Nanobody variants against the bacterial ribonuclease P protein

The surface this nanobody covers on the protein component of bacterial ribonuclease P is an exposed stretch of beta sheet with a helix alongside. Aromatic and aliphatic side chains form a hydrophobic patch there, bordered by lysines and arginines. All structures and binding effects below are model predictions, so experiments might tell a different story.

Target sequence: MSQIVTLKKNYQFRRVFRYGQSYATKYIVLFVLENSLNINRVGFSVGKKVGNSVTRNRVKRLLREVYRLNNPNMMQGYDLILLARFRADELDYHKCQREFIRLTKKSKLLQKNVI

Starting nanobody: EVQLVESGGGLVQPGGSLTLSCAASGFDIGGYYMAWYRQAPGKKRELVAGIYFRHITEYMDSVKGRFTISRDNAKNSVYLQMNSLRAEDTAVYYCAAEDLSHTDPTYWGQGTLVTVSS

Folding the sequences together gives this model.
Amino acid sequence: MSQIVTLKKNYQFRRVFRYGQSYATKYIVLFVLENSLNINRVGFSVGKKVGNSVTRNRVKRLLREVYRLNNPNMMQGYDLILLARFRADELDYHKCQREFIRLTKKSKLLQKNVI
Amino acid sequence: EVQLVESGGGLVQPGGSLTLSCAASGFDIGGYYMAWYRQAPGKKRELVAGIYFRHITEYMDSVKGRFTISRDNAKNSVYLQMNSLRAEDTAVYYCAAEDLSHTDPTYWGQGTLVTVSS
């Protein structure tokens, strides 16, 4: 439960970017691509436009933690990318949580009706 | 071998319009987040507008409603339509291609000067 499965290779990121659906809020873009597994795999993209390395690491930790806590309540079987937009330096935990929940609603990933 | 070449800059009066173009060679822009940055004298380079793979765009607040970024993957090119130009828009404008699967490298053009002056 505390472990997450991540995208590791560039081609995995490129497939999700190219073929996935995208959903955006002010701070985050979520990319979603159905996989053939029974689990979600997540990638994090925090570019230099977000800030210096301290800021980028903080934002990445926020995204990872919010994803980790919410993933058990999400539909499974998707490759996901959480991308920090240029304003993401303004994120704190509560904003990140709110933004993530909004994205999972937009993408219909919170729907657990199929058990 | 990788190049981004900006064009379309120039001198324009306040309220005027310009279209910037960025032609890419040595790679396919279809795999990149494409963006326009600008740098005014004595200021840091700042993001002006960006465009993701499909339709999601982003703009700095001061240019929303006035500037439009677009991409044409078949021509391997990115555009910035700038309307209602103001003196504070004066800067060197740079095209950038960012690989979202990594934090580096970002490819940069050499820039095109836009001067808004009466």

Numbering runs sequentially along each chain, with no antibody scheme. Each variant is made from and compared with the current lead, initially the starting nanobody.

The first variant is F53W+H102N. The binder's Phe53, in CDR2, rests against target Phe17 and Phe31, while His102 in CDR3 grazes target Asn10. Predicted binding is about the same, and neither substitution is kept. Trp53 meets the same two phenylalanines and Asn102 makes only glancing contacts, so the larger ring seems to add little.

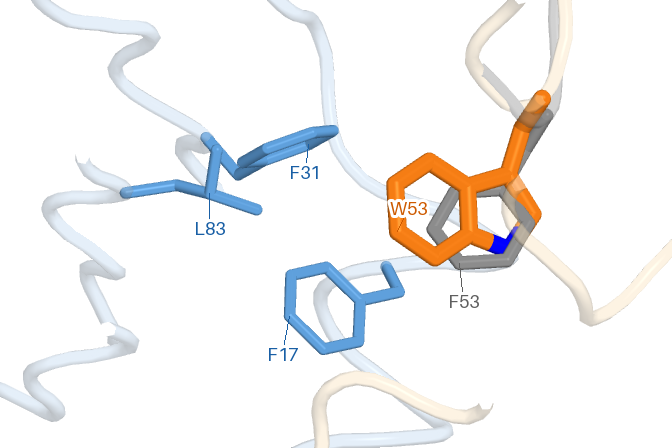
F53W with the old side chain in gray, the new one in orange, and target Phe17, Phe31 and Leu83 in blue. Each close-up shows one of several predicted models, with close polar atoms joined by dashes; a bond that most other predictions lack is treated as absent in the text.

E58D shortens a CDR2 acid that forms a salt bridge with target Arg85 and leans on Phe86. This variant is predicted to bind better and becomes the current lead. Asp58 keeps both interactions, and over in CDR3, His102 gains a hydrogen bond to target Ser45. The shorter side chain may seat the binder a little differently, though its own contacts do not explain the gain.

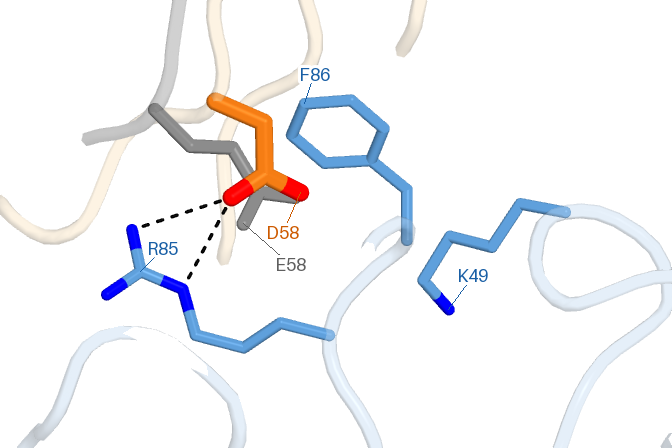
E58D beside target Lys49, Arg85 and Phe86.

Y52V puts a small branched residue in place of the CDR2 tyrosine lying against target Lys49 and Leu83. It underperforms in silico and is dropped. Val52 touches target Phe31 instead, which in this setting apparently does not make up for the ring's contacts.

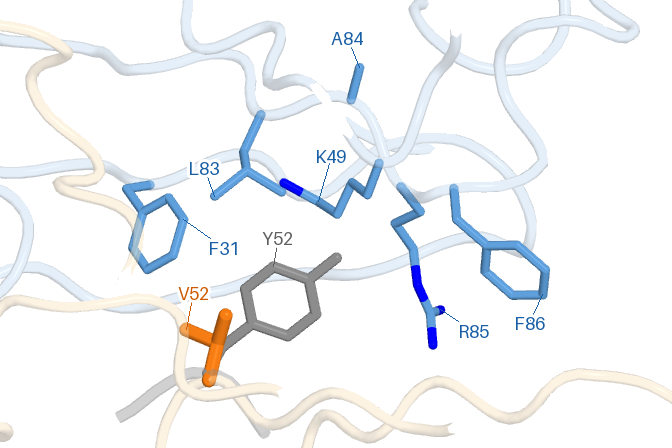
Y52V among target Phe31, Lys49, Leu83 and Arg85.

Y52R swaps the same tyrosine, with its contacts to target Lys49 and Leu83, for a cation. Predicted binding is far weaker, so the tyrosine stays. No reliable bound arrangement emerges, leaving no contacts to interpret, but repulsion from target Lys49 and Arg85 is a plausible cause.

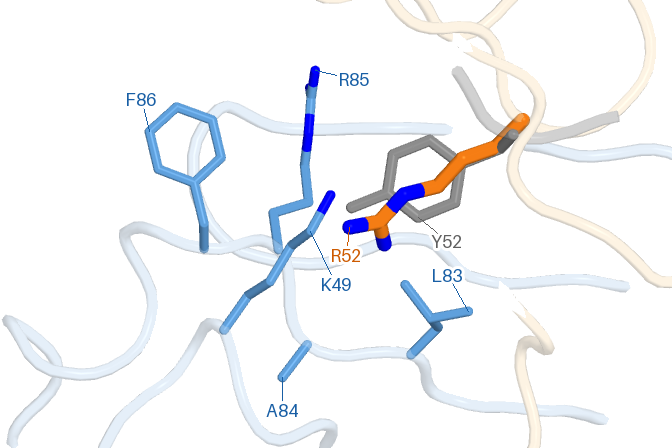
Y52R with target Lys49, Leu83, Arg85 and Phe86.

F53G removes the binder ring that sits on target Phe17 and Phe31. The variant outperforms the current lead in silico, and Gly53 is carried forward with Asp58. Glycine hardly reaches either phenylalanine, but contacts appear elsewhere: binder Asp28 pairs with target Arg18, binder Tyr32 meets Arg14, and framework Leu47 meets Lys49. Less bulk or a more flexible backbone may let CDR1 settle against the target helix.

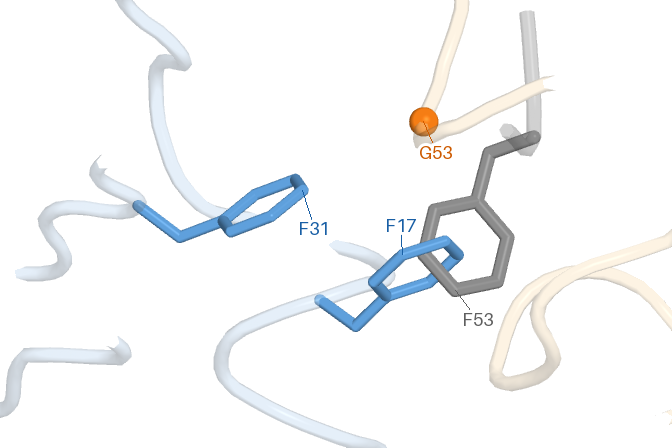
F53G next to target Phe17 and Phe31.

Y52V comes next on the Gly53 background, where binder Tyr52 contacts target Lys49, Leu83 and Arg85. Predicted binding is essentially unchanged, and the current lead stands. Val52 now lies against target Val29 and Leu83. Since the same substitution was costly beside Phe53, what position 52 tolerates seems to depend on its neighbor.

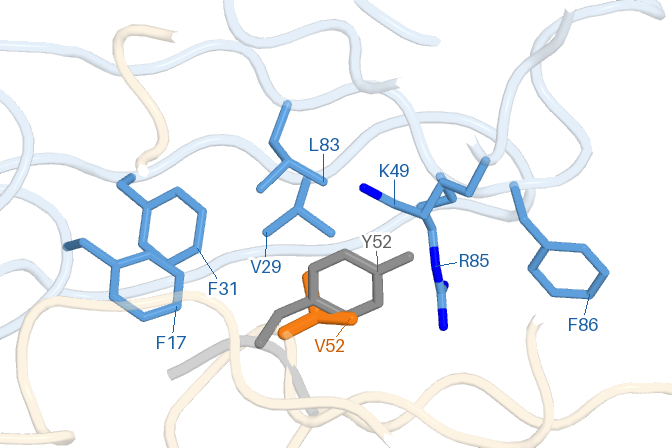
Y52V with target Val29, Lys49, Leu83 and Arg85.

Y33M+T57Y alters a CDR1 tyrosine that leans on target Lys49 and a CDR2 threonine whose backbone hydrogen bonds to target Arg85. The pair performs on a par with the current lead in silico and is not kept. Met33 contacts target Phe17 and Leu83, perhaps trading one useful contact for another. Tyr57 retains the hydrogen bond, as a main-chain interaction often can despite a new side chain.

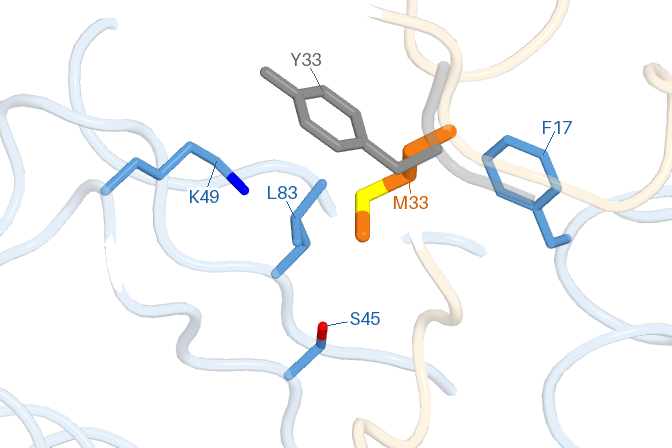
Y33M near target Phe17, Ser45, Lys49 and Leu83.

I56T+D58Y changes two CDR2 residues. Ile56 covers target Ser22, Ala24 and Val29 on the sheet, and Asp58 pairs with target Arg85 while touching Phe86. This variant is predicted to bind far worse and is discarded. Thr56 hydrogen bonds to Ser22 and keeps Val29 but loses Ala24, while Tyr58 keeps Phe86 but cannot form the salt bridge. Losing both a charge pair and nonpolar contact probably explains the drop, though their shares cannot be separated.

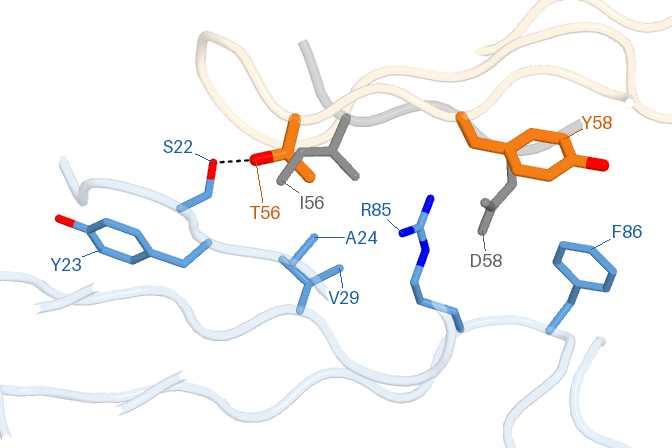
I56T+D58Y with target Ser22, Ala24, Val29, Arg85 and Phe86.

H102Q replaces the CDR3 histidine that hydrogen bonds to target Ser45 and nestles against Ser45 and Val46. Predicted binding holds steady, and His102 stays. Gln102 only skims the target from Ser45 to Lys48, while binder Tyr52 gains a hydrogen bond to the backbone of target Phe86. Either that compensates or the histidine's contacts are worth little here.

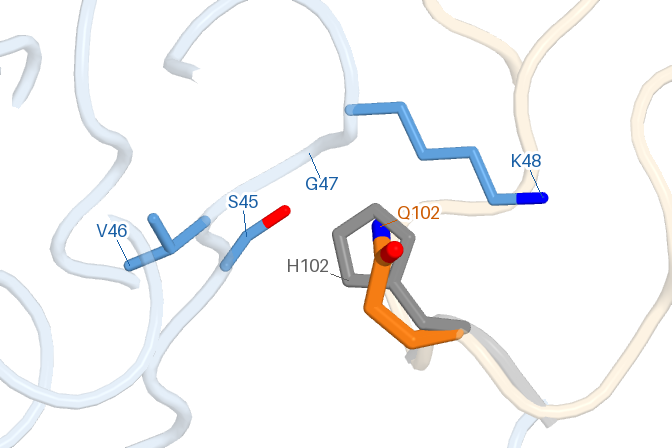
H102Q along target Ser45, Val46, Gly47 and Lys48.

G31F adds a ring in CDR1, where glycine only brushes target Arg14, Phe17 and Arg18. The result in silico is a tie, so the current lead is retained. Phe31 lies against target Arg14, Arg18 and Tyr19, but binder Tyr32, Leu47 and Tyr52 each give up some packing. The gains and losses may simply cancel.

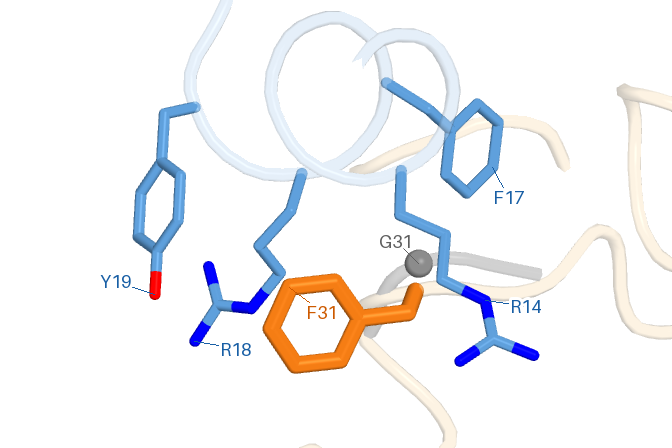
G31F beside target Arg14, Phe17, Arg18 and Tyr19.

Y52V+S101I removes the tyrosine touching target Lys49, Leu83 and Arg85, and enlarges a CDR3 serine that sits against target Asn10 and Phe13. Predicted binding is much weaker, and both are dropped. Val52 contacts target Phe31, and Ile101 extends to target Arg14. Meanwhile, binder Asp99 and Asp104 lose hydrogen bonds to Asn10, and binder His102 loses its bond to Ser45. Because Y52V alone was neutral on this background, the likelier cause is isoleucine crowding a polar network, although the two substitutions could interact.

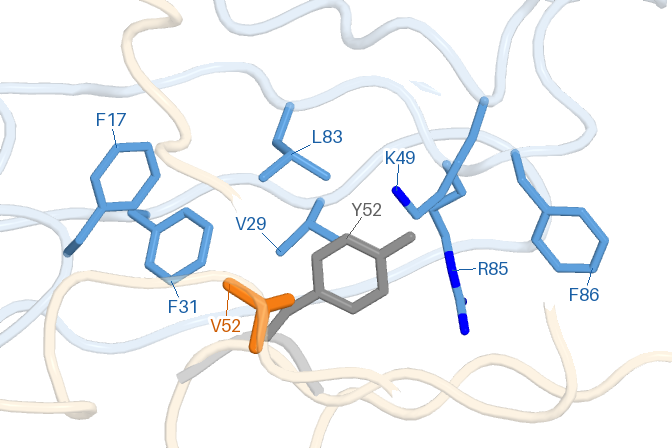
Y52V among target Phe31, Lys49, Leu83 and Arg85.

E98H replaces the CDR3 glutamate that forms a salt bridge with target Lys49. It is predicted to bind about equally well and is not adopted. His98 makes only faint contact with target Gly47, but binder Asp99 picks up a salt bridge to target Arg14, which may offset the loss.

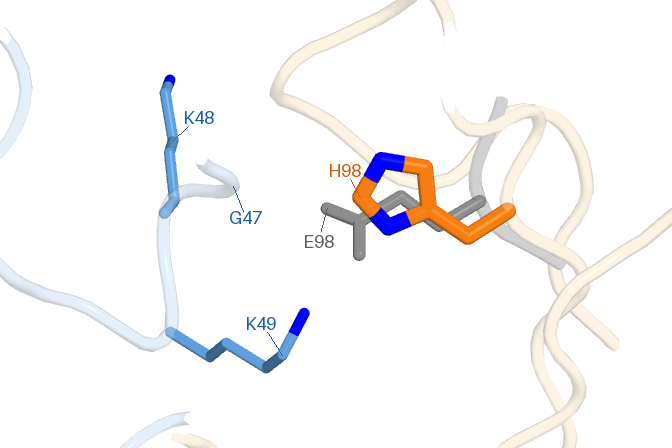
E98H near target Gly47, Lys48 and Lys49.

I56D puts a charge where the binder's isoleucine covers target Ser22, Ala24 and Val29. The variant underperforms in silico, so Ile56 remains. Asp56 hydrogen bonds to Ser22 but leaves the two nonpolar residues behind. Even on a basic target, an acid seems a poor match for a locally hydrophobic spot.

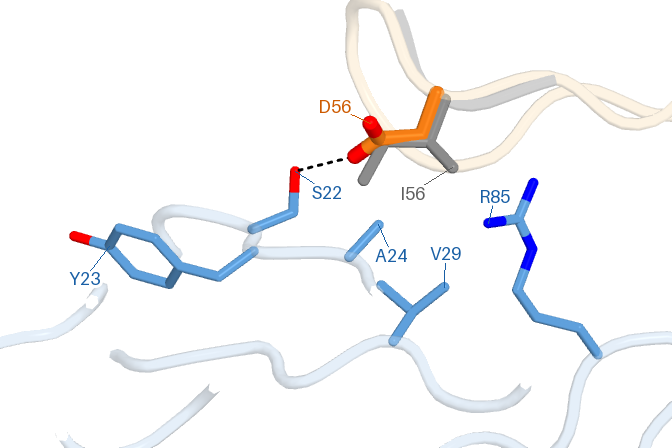
I56D with target Ser22, Tyr23, Ala24 and Val29.

G30A+I56M changes a CDR1 glycine that grazes target Phe17 and Arg18, along with that same isoleucine over Ser22, Ala24 and Val29. Predicted binding is weaker, and the pair is set aside. Ala30 touches Arg18 and Met56 keeps the isoleucine's partners, but binder Tyr52 loses contact with target Lys49 and Arg85. Flexible methionine may brace CDR2 less well, or the alanine may be responsible.

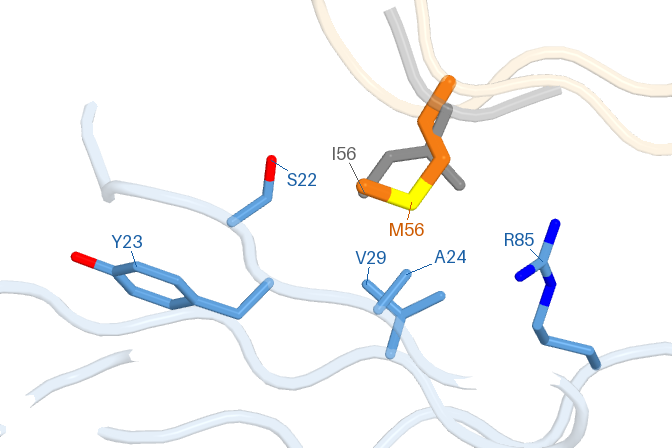
I56M with target Ser22, Ala24, Val29 and Arg85.

D28S+L100Y involves the CDR1 aspartate paired with target Arg18 and the CDR3 leucine lodged against target Phe13, Phe17 and Leu83, its backbone bonded to Ser45. This combination is predicted to bind worse and is not kept. Ser28 scarcely reaches Arg18, while Tyr100 retains the leucine's contacts. The missing salt bridge is the visible change, but the bulkier tyrosine could also contribute.

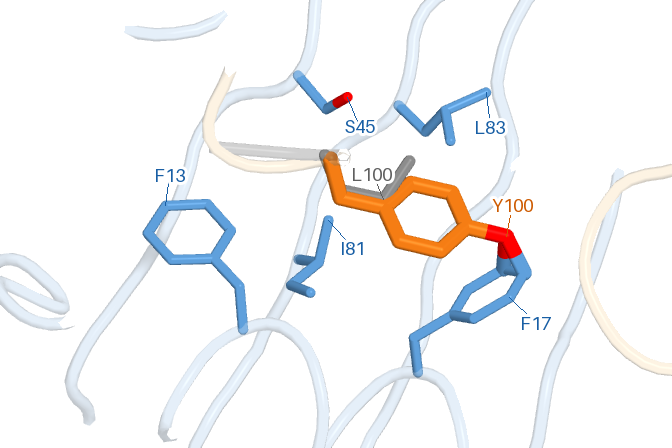
L100Y among target Phe13, Phe17, Ser45 and Leu83.

Y32A+Y52P removes two binder rings, one against target Arg14 and the other against target Lys49, Leu83 and Arg85. Predicted binding is stronger, making this the current lead. Ala32 just brushes target Phe17, and Pro52 sits lightly over the hydrophobic patch. Binder Arg54 gains a hydrogen bond to the backbone of target Arg18, though several packing contacts disappear. Proline may hold CDR2 in a favorable shape, but neither substitution is tested alone.

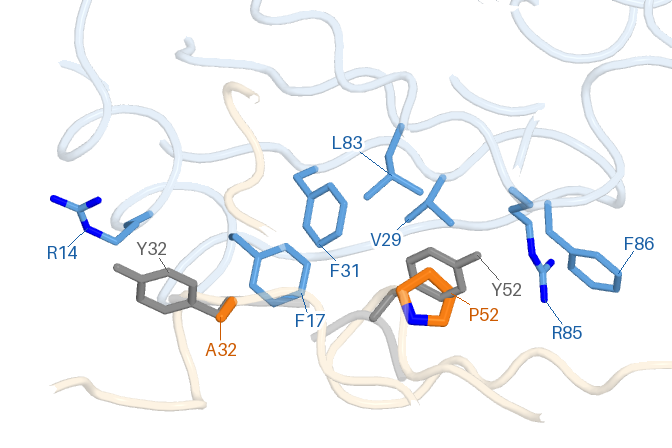
Y32A+Y52P with target Arg14, Phe17, Val29, Phe31, Leu83 and Arg85.

P52V exchanges that proline, in light contact with target Phe17, Val29, Phe31, Leu83 and Arg85, for valine. It underperforms the current lead in silico, and Pro52 is kept. Val52 presses more closely on Phe17, Phe31 and Leu83, yet binder Arg54 loses its bond to Arg18, binder Ile56 leaves Ala24, and binder Leu100 leaves Phe13. This suggests that loop shape matters more here than local packing.

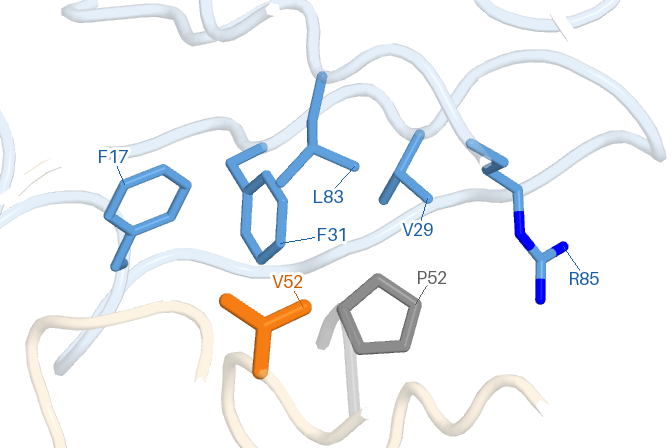
P52V over target Phe17, Val29, Phe31 and Leu83.

L100Y by itself replaces the CDR3 leucine, which now contacts target Phe13 and Phe17 and bonds through its backbone to Ser45. The variant is predicted to bind far worse and is rejected. Tyr100 still meets both rings, but the Ser45 bond is gone, as is the bond from binder His102 to the backbone of target Val46. The larger side chain probably displaces CDR3, and a poor fit may also have contributed in D28S+L100Y.

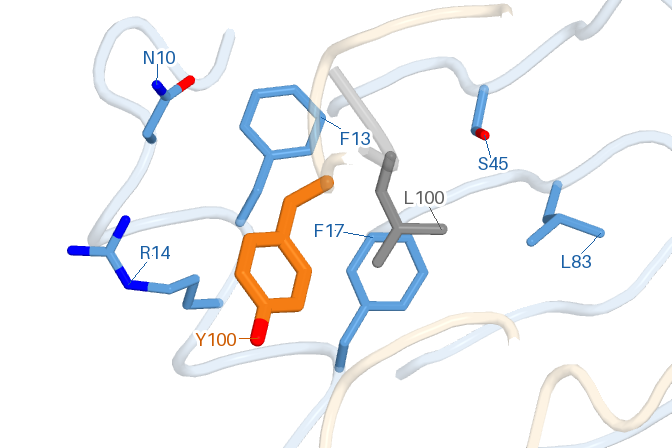
L100Y with target Asn10, Phe13, Phe17 and Ser45.

The best design overall carries Y32A+Y52P+F53G+E58D. It is predicted to bind far better than the starting nanobody, and its interface is modelled with confidence.

Final nanobody: EVQLVESGGGLVQPGGSLTLSCAASGFDIGGAYMAWYRQAPGKKRELVAGIPGRHITDYMDSVKGRFTISRDNAKNSVYLQMNSLRAEDTAVYYCAAEDLSHTDPTYWGQGTLVTVSS

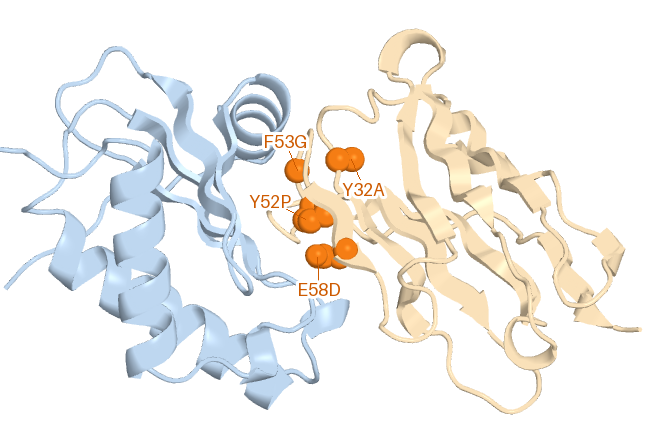
The final complex, with the target in pale blue, the binder in pale orange and side chains that differ from the start as orange spheres.

For this target, the predictions favor medium-sized aliphatic side chains on the hydrophobic patch: binder Leu100 against target Phe13 and Phe17, and binder Ile56 against Ala24 and Val29. They also favor a compact Pro52 and Gly53 in CDR2, accompanied by Ala32 in CDR1. Binder residues 101 to 104 supply hydrogen bonds to target Asn10, Ser45 and Val46, with a small polar residue apparently preferred at 101. Around the basic rim, binder Asp28, Asp58, Asp61 and Glu98 pair with target Arg18, Arg85, Arg87 and Lys49, respectively. Aspartate is favored over glutamate at 58, whereas Glu98 appears replaceable.

The predictions argue against arginine at binder position 52, aspartate at 56 and tyrosine at 100. Less directly, they disfavor bulk at 101 and losing the acids at 28 or 58, changes seen only in pairs. Extra aromatic bulk at 31 or 53 brings no predicted gain in the variants tried, so this surface seems to reward well-seated loops more than large side chains.